The target is tRNA threonylcarbamoyladenosine biosynthesis protein TsaE.

Target sequence: MHTLNSKKETKNFAKLFAQNLKPNDIVLLNGDLGAGKTFFCREIIKHFCGKNTNIISPTFNLLQIYKTPKFNIYHYDMYRIKSPEEIYELGFEEALNGNLILIEWSEIIKHLLTPPLIEVNLKVLDNNKRLCSIHKENFLFDFL

Starting binder sequence: MSLEEKKKYLKFRLKPYEHMLKKGVAELFEYVDKAVEEGDLEKALEIFEKFFEHLFEFTKKFIEEIKEELKKN

Folding the sequences together gives this model.
């Protein structure tokens, strides 16, 4: 669990978090509106694609794809999705083939996901402070 | 659901399972190989056995959920 006292600290934490991400990872960004989910996602994307990458919010078009030399990054925002089945039409099968997946507002589709999942939980403490926790589900190896 | 909708649903649900299995199998053999290299052969076999026990329990639930969804329509 980490207290992030500024946007700069959130940026630095997201960068460190991104360094450990691999193709085929599924990252769920959890938190209320304004908790910093999109900001966190943008910092992850910048880490792989460069700080000058044109990053567009997927809130209305539901999906943005960013290319890297090794894999693609699929950035989903499910806030406005009408039914869970709509993710079928958003290239999710292709996303699962060796790509990095970032999902904001995942609750409506979470029952369609399988572990391992990496959950980033963001909670507003005050205007400039966030509480961040990382939860990784790896049930296939719980006994270790 | 129509037959075509059921086909689409099943394919959608199977893809995340395939992803989980590929990643899990790769990790499994990393752990098993490490245990063998360390000379702990009982641990190596235990890791192998427990991985499939956990996978089987998940797979049973996964299949049951799919069957239930296909039955609704």
């Amino acid at each position: 669990m980490h207290t992030l006292n500024s946007k700069k600290e959130t940026k630095n934490f997201a960068k460190l978090f991104a360094q450990n991400l691999k193709p085929n990872d599924i990252v769920l960004l959890n938190g209320d509106l304004g908790a910093g989910k999109t900001f966190f996602c943008r910092e992850i994307i910048k880490h792989f694609c460069g700080k000058n990458t044109n990053i567009i919010s997927p809130t209305f078009n539901l999906l943005q794809i960013y290319k890297t030399p090794k894999f693609n990054i699929y950035h989903y925002d499910m806030y406005r999705i009408k039914s869970p089945e709509e993710i079928y039409e958003l290239g999710f099968e292709e996303a699962l083939n060796g790509n990095l997946i970032l999902i904001e507002w995942s609750e409506i589709i979470k029952h369609l996901l399988t572990p391992p999942l990496i959950e980033v939980n963001l909670k507003v403490l005050d205007n400039n402070k966030r509480l961040c926790s990382i939860h990784k589900e790896n049930f296939l190896f719980d006994f270790l | 659901m129509s037959l075509e909708e059921k086909k689409k649903y099943l394919k959608f649900r199977l893809k995340p399972y395939e992803h989980m299995l590929k990643k899990g199998v790769a990790e499994l053999f990393e752990y098993v190989d490490k245990a063998v290299e360390e000379g702990d052969l009982e641990k190596a076999l235990e890791i192998f056995e427990k991985f499939f026990e956990h996978l089987f329990e998940f797979t049973k639930k996964f299949i049951e959920e799919i069957k239930e969804e296909l039955k609704k329509n």

All structures and binding effects described here come from computed models of the complex, not from measurements.

## Step 1: His54Trp

Problem: The starting binder is the first template, the design to beat. What does His54Trp do in its second helix?

Solution: The mutation is predicted to weaken binding. His54 rests against target Leu140 and Phe143, whereas the variant has no reliable docked model. The larger indole may fit poorly here.

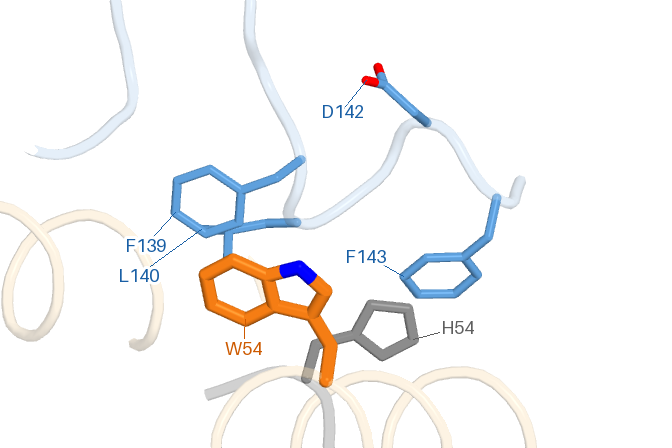
His54Trp near target Phe139, Leu140, Asp142 and Phe143, with the old side chain gray, the new one orange and target residues blue. Only one of the repeated predictions is pictured each time, with dashes for its possible hydrogen bonds; only those that persist from model to model count as bonds in the text.

## Step 2: Tyr9Ile

Problem: How does Tyr9Ile, in the first helix, affect the complex?

Solution: Predicted binding is essentially unchanged, so the template stays. Tyr9 only grazes target Tyr88, and isoleucine finds no lasting partner. Binder Phe12 loses target Leu112 and binder Lys15 loses target Leu96, at little apparent cost.

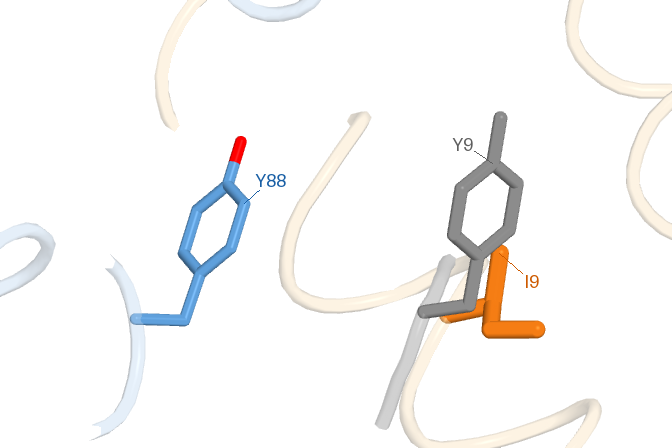
Tyr9Ile beside target Tyr88.

## Step 3: Leu28Phe

Problem: What follows from Leu28Phe in the first helix?

Solution: It is predicted to destabilize the complex. Leu28 lies against target Phe141, but with phenylalanine the binder cannot be placed with confidence. Both residues are hydrophobic, so size or shape is the likely difficulty.

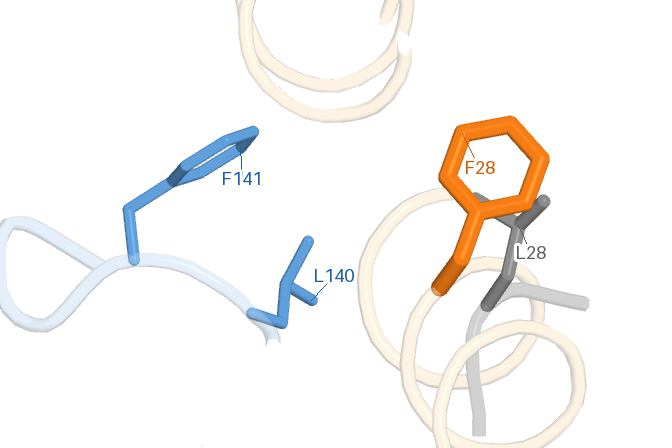
Leu28Phe with target Leu140 and Phe141.

## Step 4: Met20Phe

Problem: Does Met20Phe, in the first helix, alter binding?

Solution: No appreciable change is predicted, and Met20 stays. The ring keeps methionine's contacts with target Thr114, Pro115 and Leu140 but loses Phe139. Binder Lys23 gains a hydrogen bond to the backbone of target Asn24, while binder Lys8 loses its salt bridge to target Glu89 and binder Lys15 leaves target Leu96. These shifts may roughly cancel.

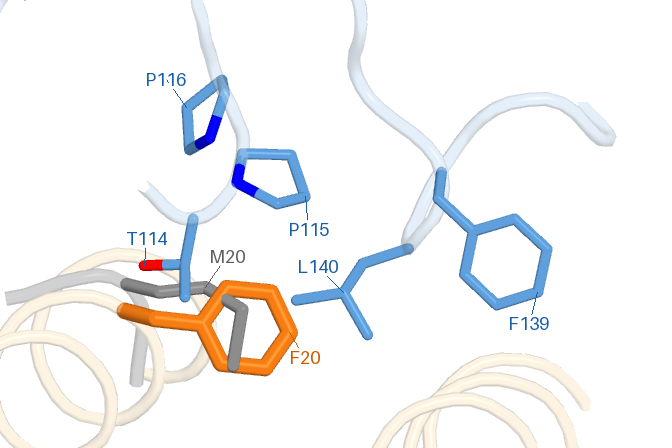
Met20Phe among target Thr114, Pro115, Pro116, Phe139 and Leu140.

## Step 5: Phe51Met

Problem: What is the effect of Phe51Met in the second helix?

Solution: Binding is predicted to weaken. Phe51 sits against target Leu140 and Phe141, and the variant's docking is uncertain. A flexible chain probably replaces the broad, rigid ring poorly.

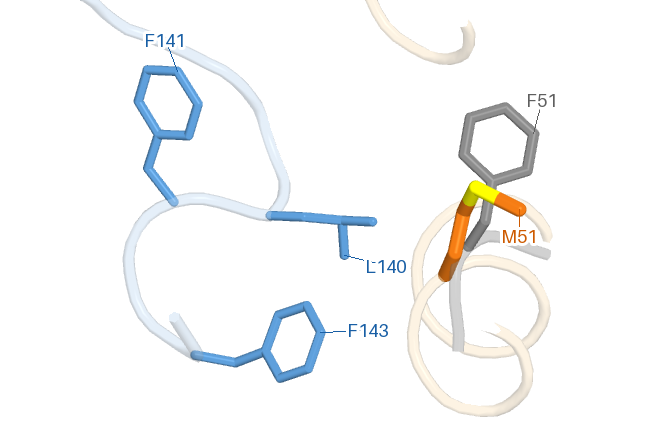
Phe51Met near target Leu140, Phe141 and Phe143.

## Step 6: Glu27Ile

Problem: How does Glu27Ile fare in the first helix?

Solution: This mutation is predicted to destabilize the complex. Glu27 touches target Phe141, while the isoleucine variant yields no dependable arrangement. The site may suit a side chain that offers carbons for packing but ends in a polar tip.

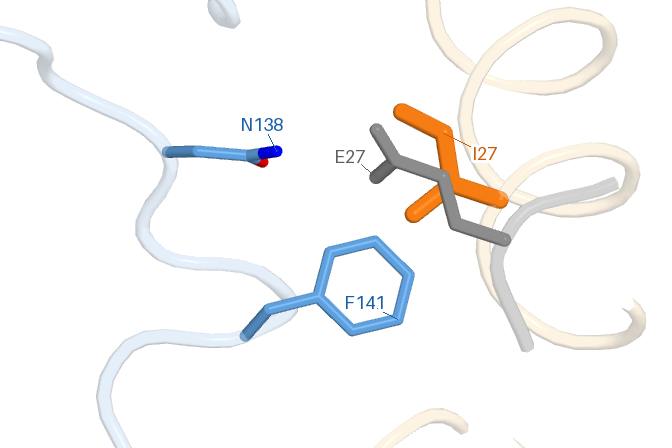
Glu27Ile near target Asn138 and Phe141.

## Step 7: His54Arg

Problem: What happens with His54Arg in the second helix?

Solution: It is predicted to strengthen binding and becomes the template. Arginine keeps histidine's contacts with target Leu140 and Phe143, adds Phe139 and forms a salt bridge with Asp142, although binder Lys15 loses target Leu96. Unlike tryptophan, it offers a slender stem and a positive tip, which plausibly suits a hydrophobic patch bordered by an acid.

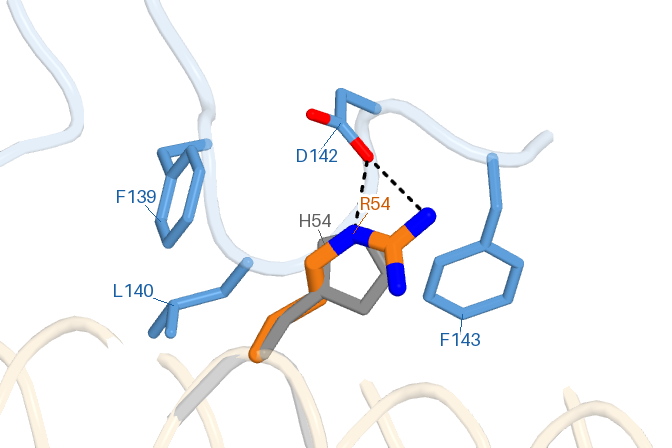
His54Arg with target Phe139, Leu140, Asp142 and Phe143.

## Step 8: Glu5Leu

Problem: With Arg54 in place, what does Glu5Leu do early in the first helix?

Solution: The mutation is predicted to stabilize the complex and is carried forward. Glu5 has no persistent partner, whereas leucine lies against target Glu85 and Tyr88. Binder Tyr9 also settles onto that tyrosine, and binder Lys15 regains target Leu96. Added nonpolar packing probably helps, as may removing a negative charge near an acidic target helix.

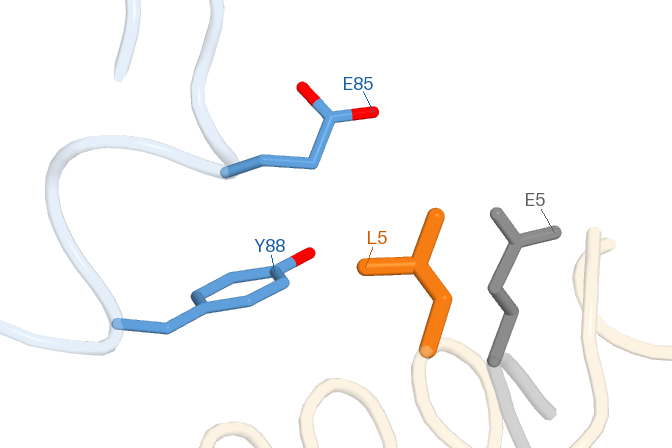
Glu5Leu beside target Glu85 and Tyr88.

## Step 9: Gly24Gln

Problem: How does the template respond to Gly24Gln in the first helix?

Solution: Weaker binding is predicted. Gly24 just brushes target Leu140 and Phe141, while glutamine presses on Phe139 and Leu140. Binder Met20 gains target Phe139 but loses Pro115, and binder Pro16 loses its packing and backbone hydrogen bond with target Thr114. The added side chain seems to trade away existing contacts.

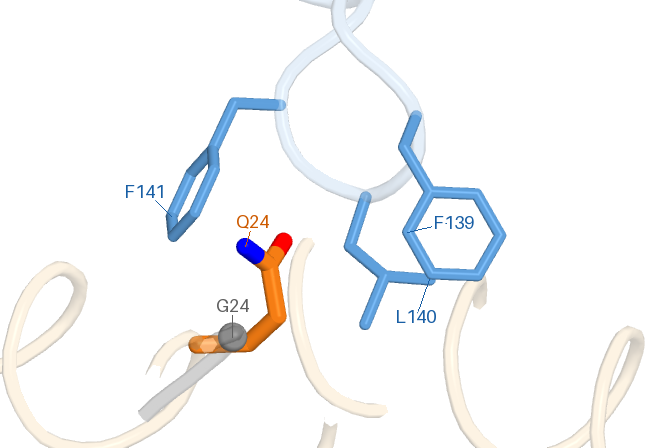
Gly24Gln near target Phe139, Leu140 and Phe141.

## Step 10: Tyr31Asp

Problem: What comes of Tyr31Asp in the first helix?

Solution: It is predicted to destabilize the complex severely. Tyr31 covers target Phe141 and Leu144, and the variant has no trustworthy bound model. A short, charged side chain is presumably a poor partner for these hydrophobic residues.

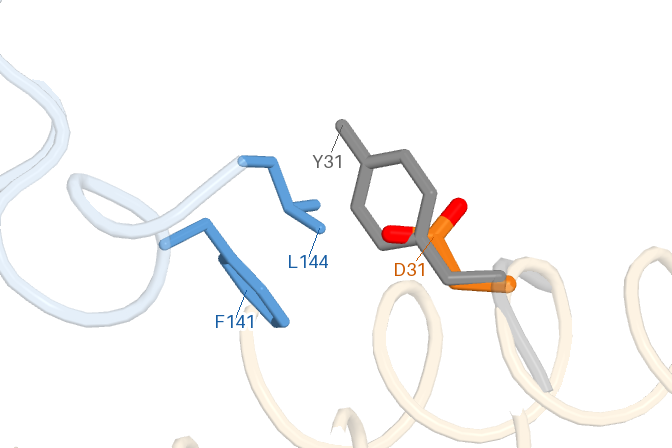
Tyr31Asp near target Phe141 and Leu144, with the variant laid onto the earlier design's pose.

## Step 11: Ile47Met

Problem: Does Ile47Met, in the second helix, make a difference?

Solution: The change is predicted to weaken binding. Both side chains touch target Phe143 and Leu144. Binder Met20 gains target Phe139 and binder Phe51 gains target Phe143, while binder Glu57 loses target Phe139. These contacts do not readily explain the result.

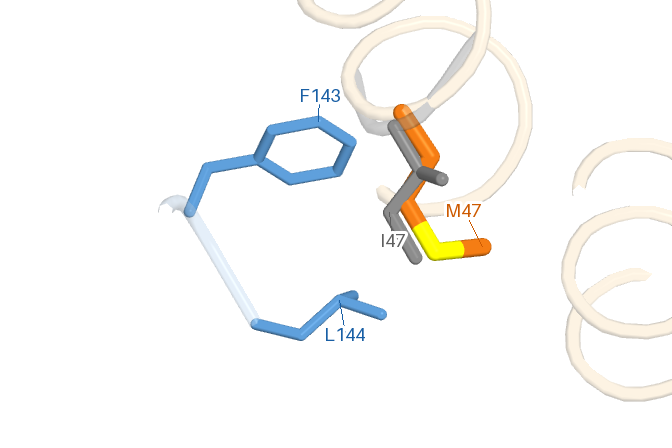
Ile47Met with target Phe143 and Leu144.

## Step 12: Glu27Trp

Problem: What does Glu27Trp do in the first helix?

Solution: Binding is predicted to weaken sharply. Tryptophan keeps target Phe141 and adds Pro116. However, binder Pro16 leaves target Thr114, binder His19 loses its hydrogen bond to the backbone of target Asn24, and binder Lys23 loses its salt bridge to target Asp25. Together with Glu27Ile, this suggests that bulky hydrophobic replacements disturb the fit.

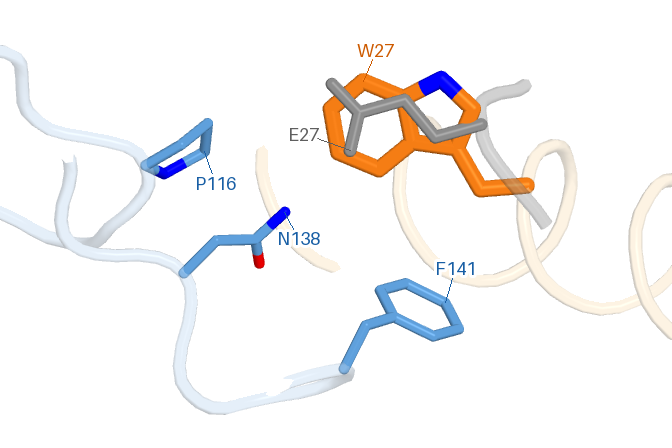
Glu27Trp near target Pro116, Asn138 and Phe141.

## Step 13: Pro16Asn

Problem: What is the effect of Pro16Asn in the middle of the first helix?

Solution: It is predicted to strengthen binding and joins Leu5 and Arg54 in the template. Asparagine retains the packing and backbone hydrogen bond with target Thr114 and exchanges Leu96 for Leu113. Binder Tyr9 now reaches target Leu112, and binder Phe12 reaches target Leu113. Proline strains a helix, so replacing it may let this stretch sit better against the target loop.

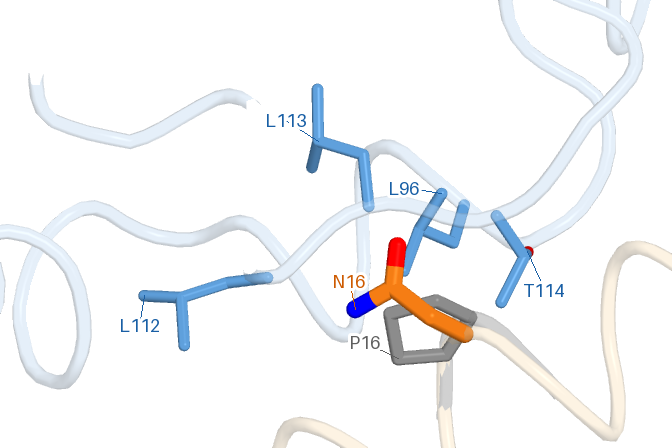
Pro16Asn among target Leu96, Leu112, Leu113 and Thr114.

## Step 14: Gly24Gln

Problem: What does Gly24Gln do in a template that carries Asn16?

Solution: Predicted binding stays about level, and Gly24 is retained. Where glycine skims target Phe141, glutamine contacts Pro116, Phe139 and Leu140, and binder Met20 gains target Phe139. Binder Asn16, however, loses target Leu113 and Thr114, including the hydrogen bond. On both templates, filling this space appears to cost contacts at binder position 16.

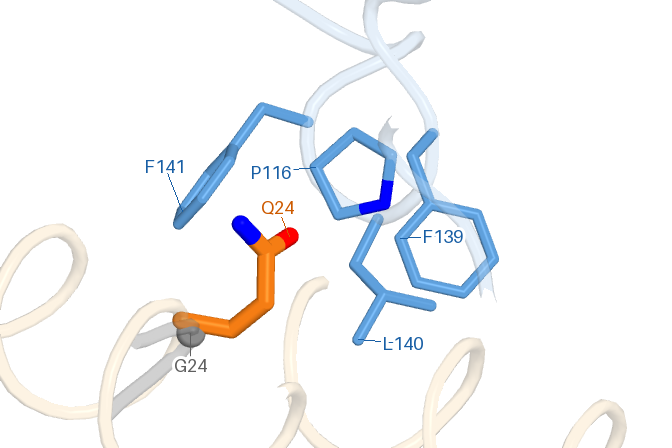
Gly24Gln near target Pro116, Phe139, Leu140 and Phe141.

## Step 15: Lys7Glu

Problem: How does the charge reversal Lys7Glu, in the first helix, affect binding?

Solution: It is predicted to be neutral and is not adopted. Neither side chain keeps hold of the target, which probably explains why the charge matters little.

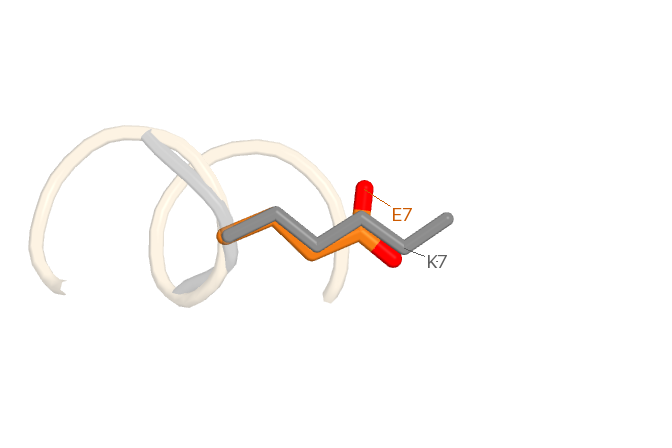
Lys7Glu, with no target residue close enough to draw.

## Step 16: Lys11Arg

Problem: What follows from Lys11Arg in the same helix?

Solution: The complex is predicted to be about as stable as before, so Lys11 remains. The charge is conserved, and neither residue consistently touches the target.

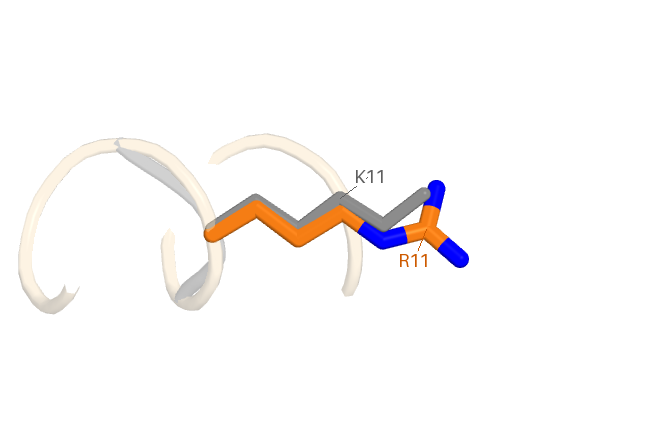
Lys11Arg, with no target residue near enough to show.

## Step 17: Arg54Phe

Problem: How does Arg54Phe fare in the second helix?

Solution: It is predicted to destabilize the complex, and Arg54 stays. Phenylalanine keeps target Phe139 and Leu140 but loses Phe143 and the salt bridge to Asp142. Binder His19 also loses a hydrogen bond to target Asn24. Alongside His54Trp, this suggests that reach and positive charge matter more here than aromatic surface.

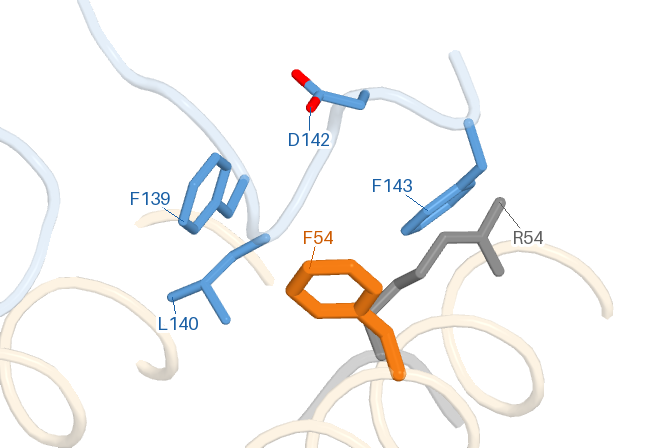
Arg54Phe with target Phe139, Leu140, Asp142 and Phe143.

## The resulting design

The best design combines Glu5Leu, Pro16Asn and His54Arg. Its interface is modelled with confidence, and it is predicted to bind far more strongly than the starting binder.

Final sequence: MSLELKKKYLKFRLKNYEHMLKKGVAELFEYVDKAVEEGDLEKALEIFEKFFERLFEFTKKFIEEIKEELKKN

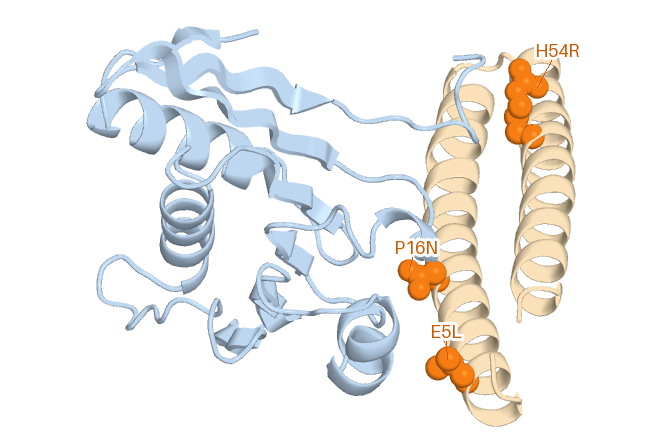
The final complex, with the target pale blue, the binder pale orange and side chains that differ from the start as orange spheres.

The predictions favor close hydrophobic cover of the target's terminal loop, Phe139 to Leu144, with rings at binder positions 31 and 51, leucine at 28 and isoleucine at 47. At position 54 they favor a long, positive side chain that reaches target Asp142.

Around target Tyr88 and Leu112 to Pro115, the models favor leucine at binder position 5 and asparagine over proline at 16. Binder Phe12 and Phe58, both untested, also pack in this region, and position 20 accepts methionine or phenylalanine. Polar links join binder Lys8, His19 and Lys23 to target Glu89, Asn24 and Asp25, respectively.

The predictions argue against aspartate at binder position 31, large hydrophobic residues at 27, phenylalanine at 28, methionine at 47 or 51, and tryptophan or phenylalanine at 54. Glutamine offers no advantage over glycine at 24, where new contacts come at the expense of those with target Thr114.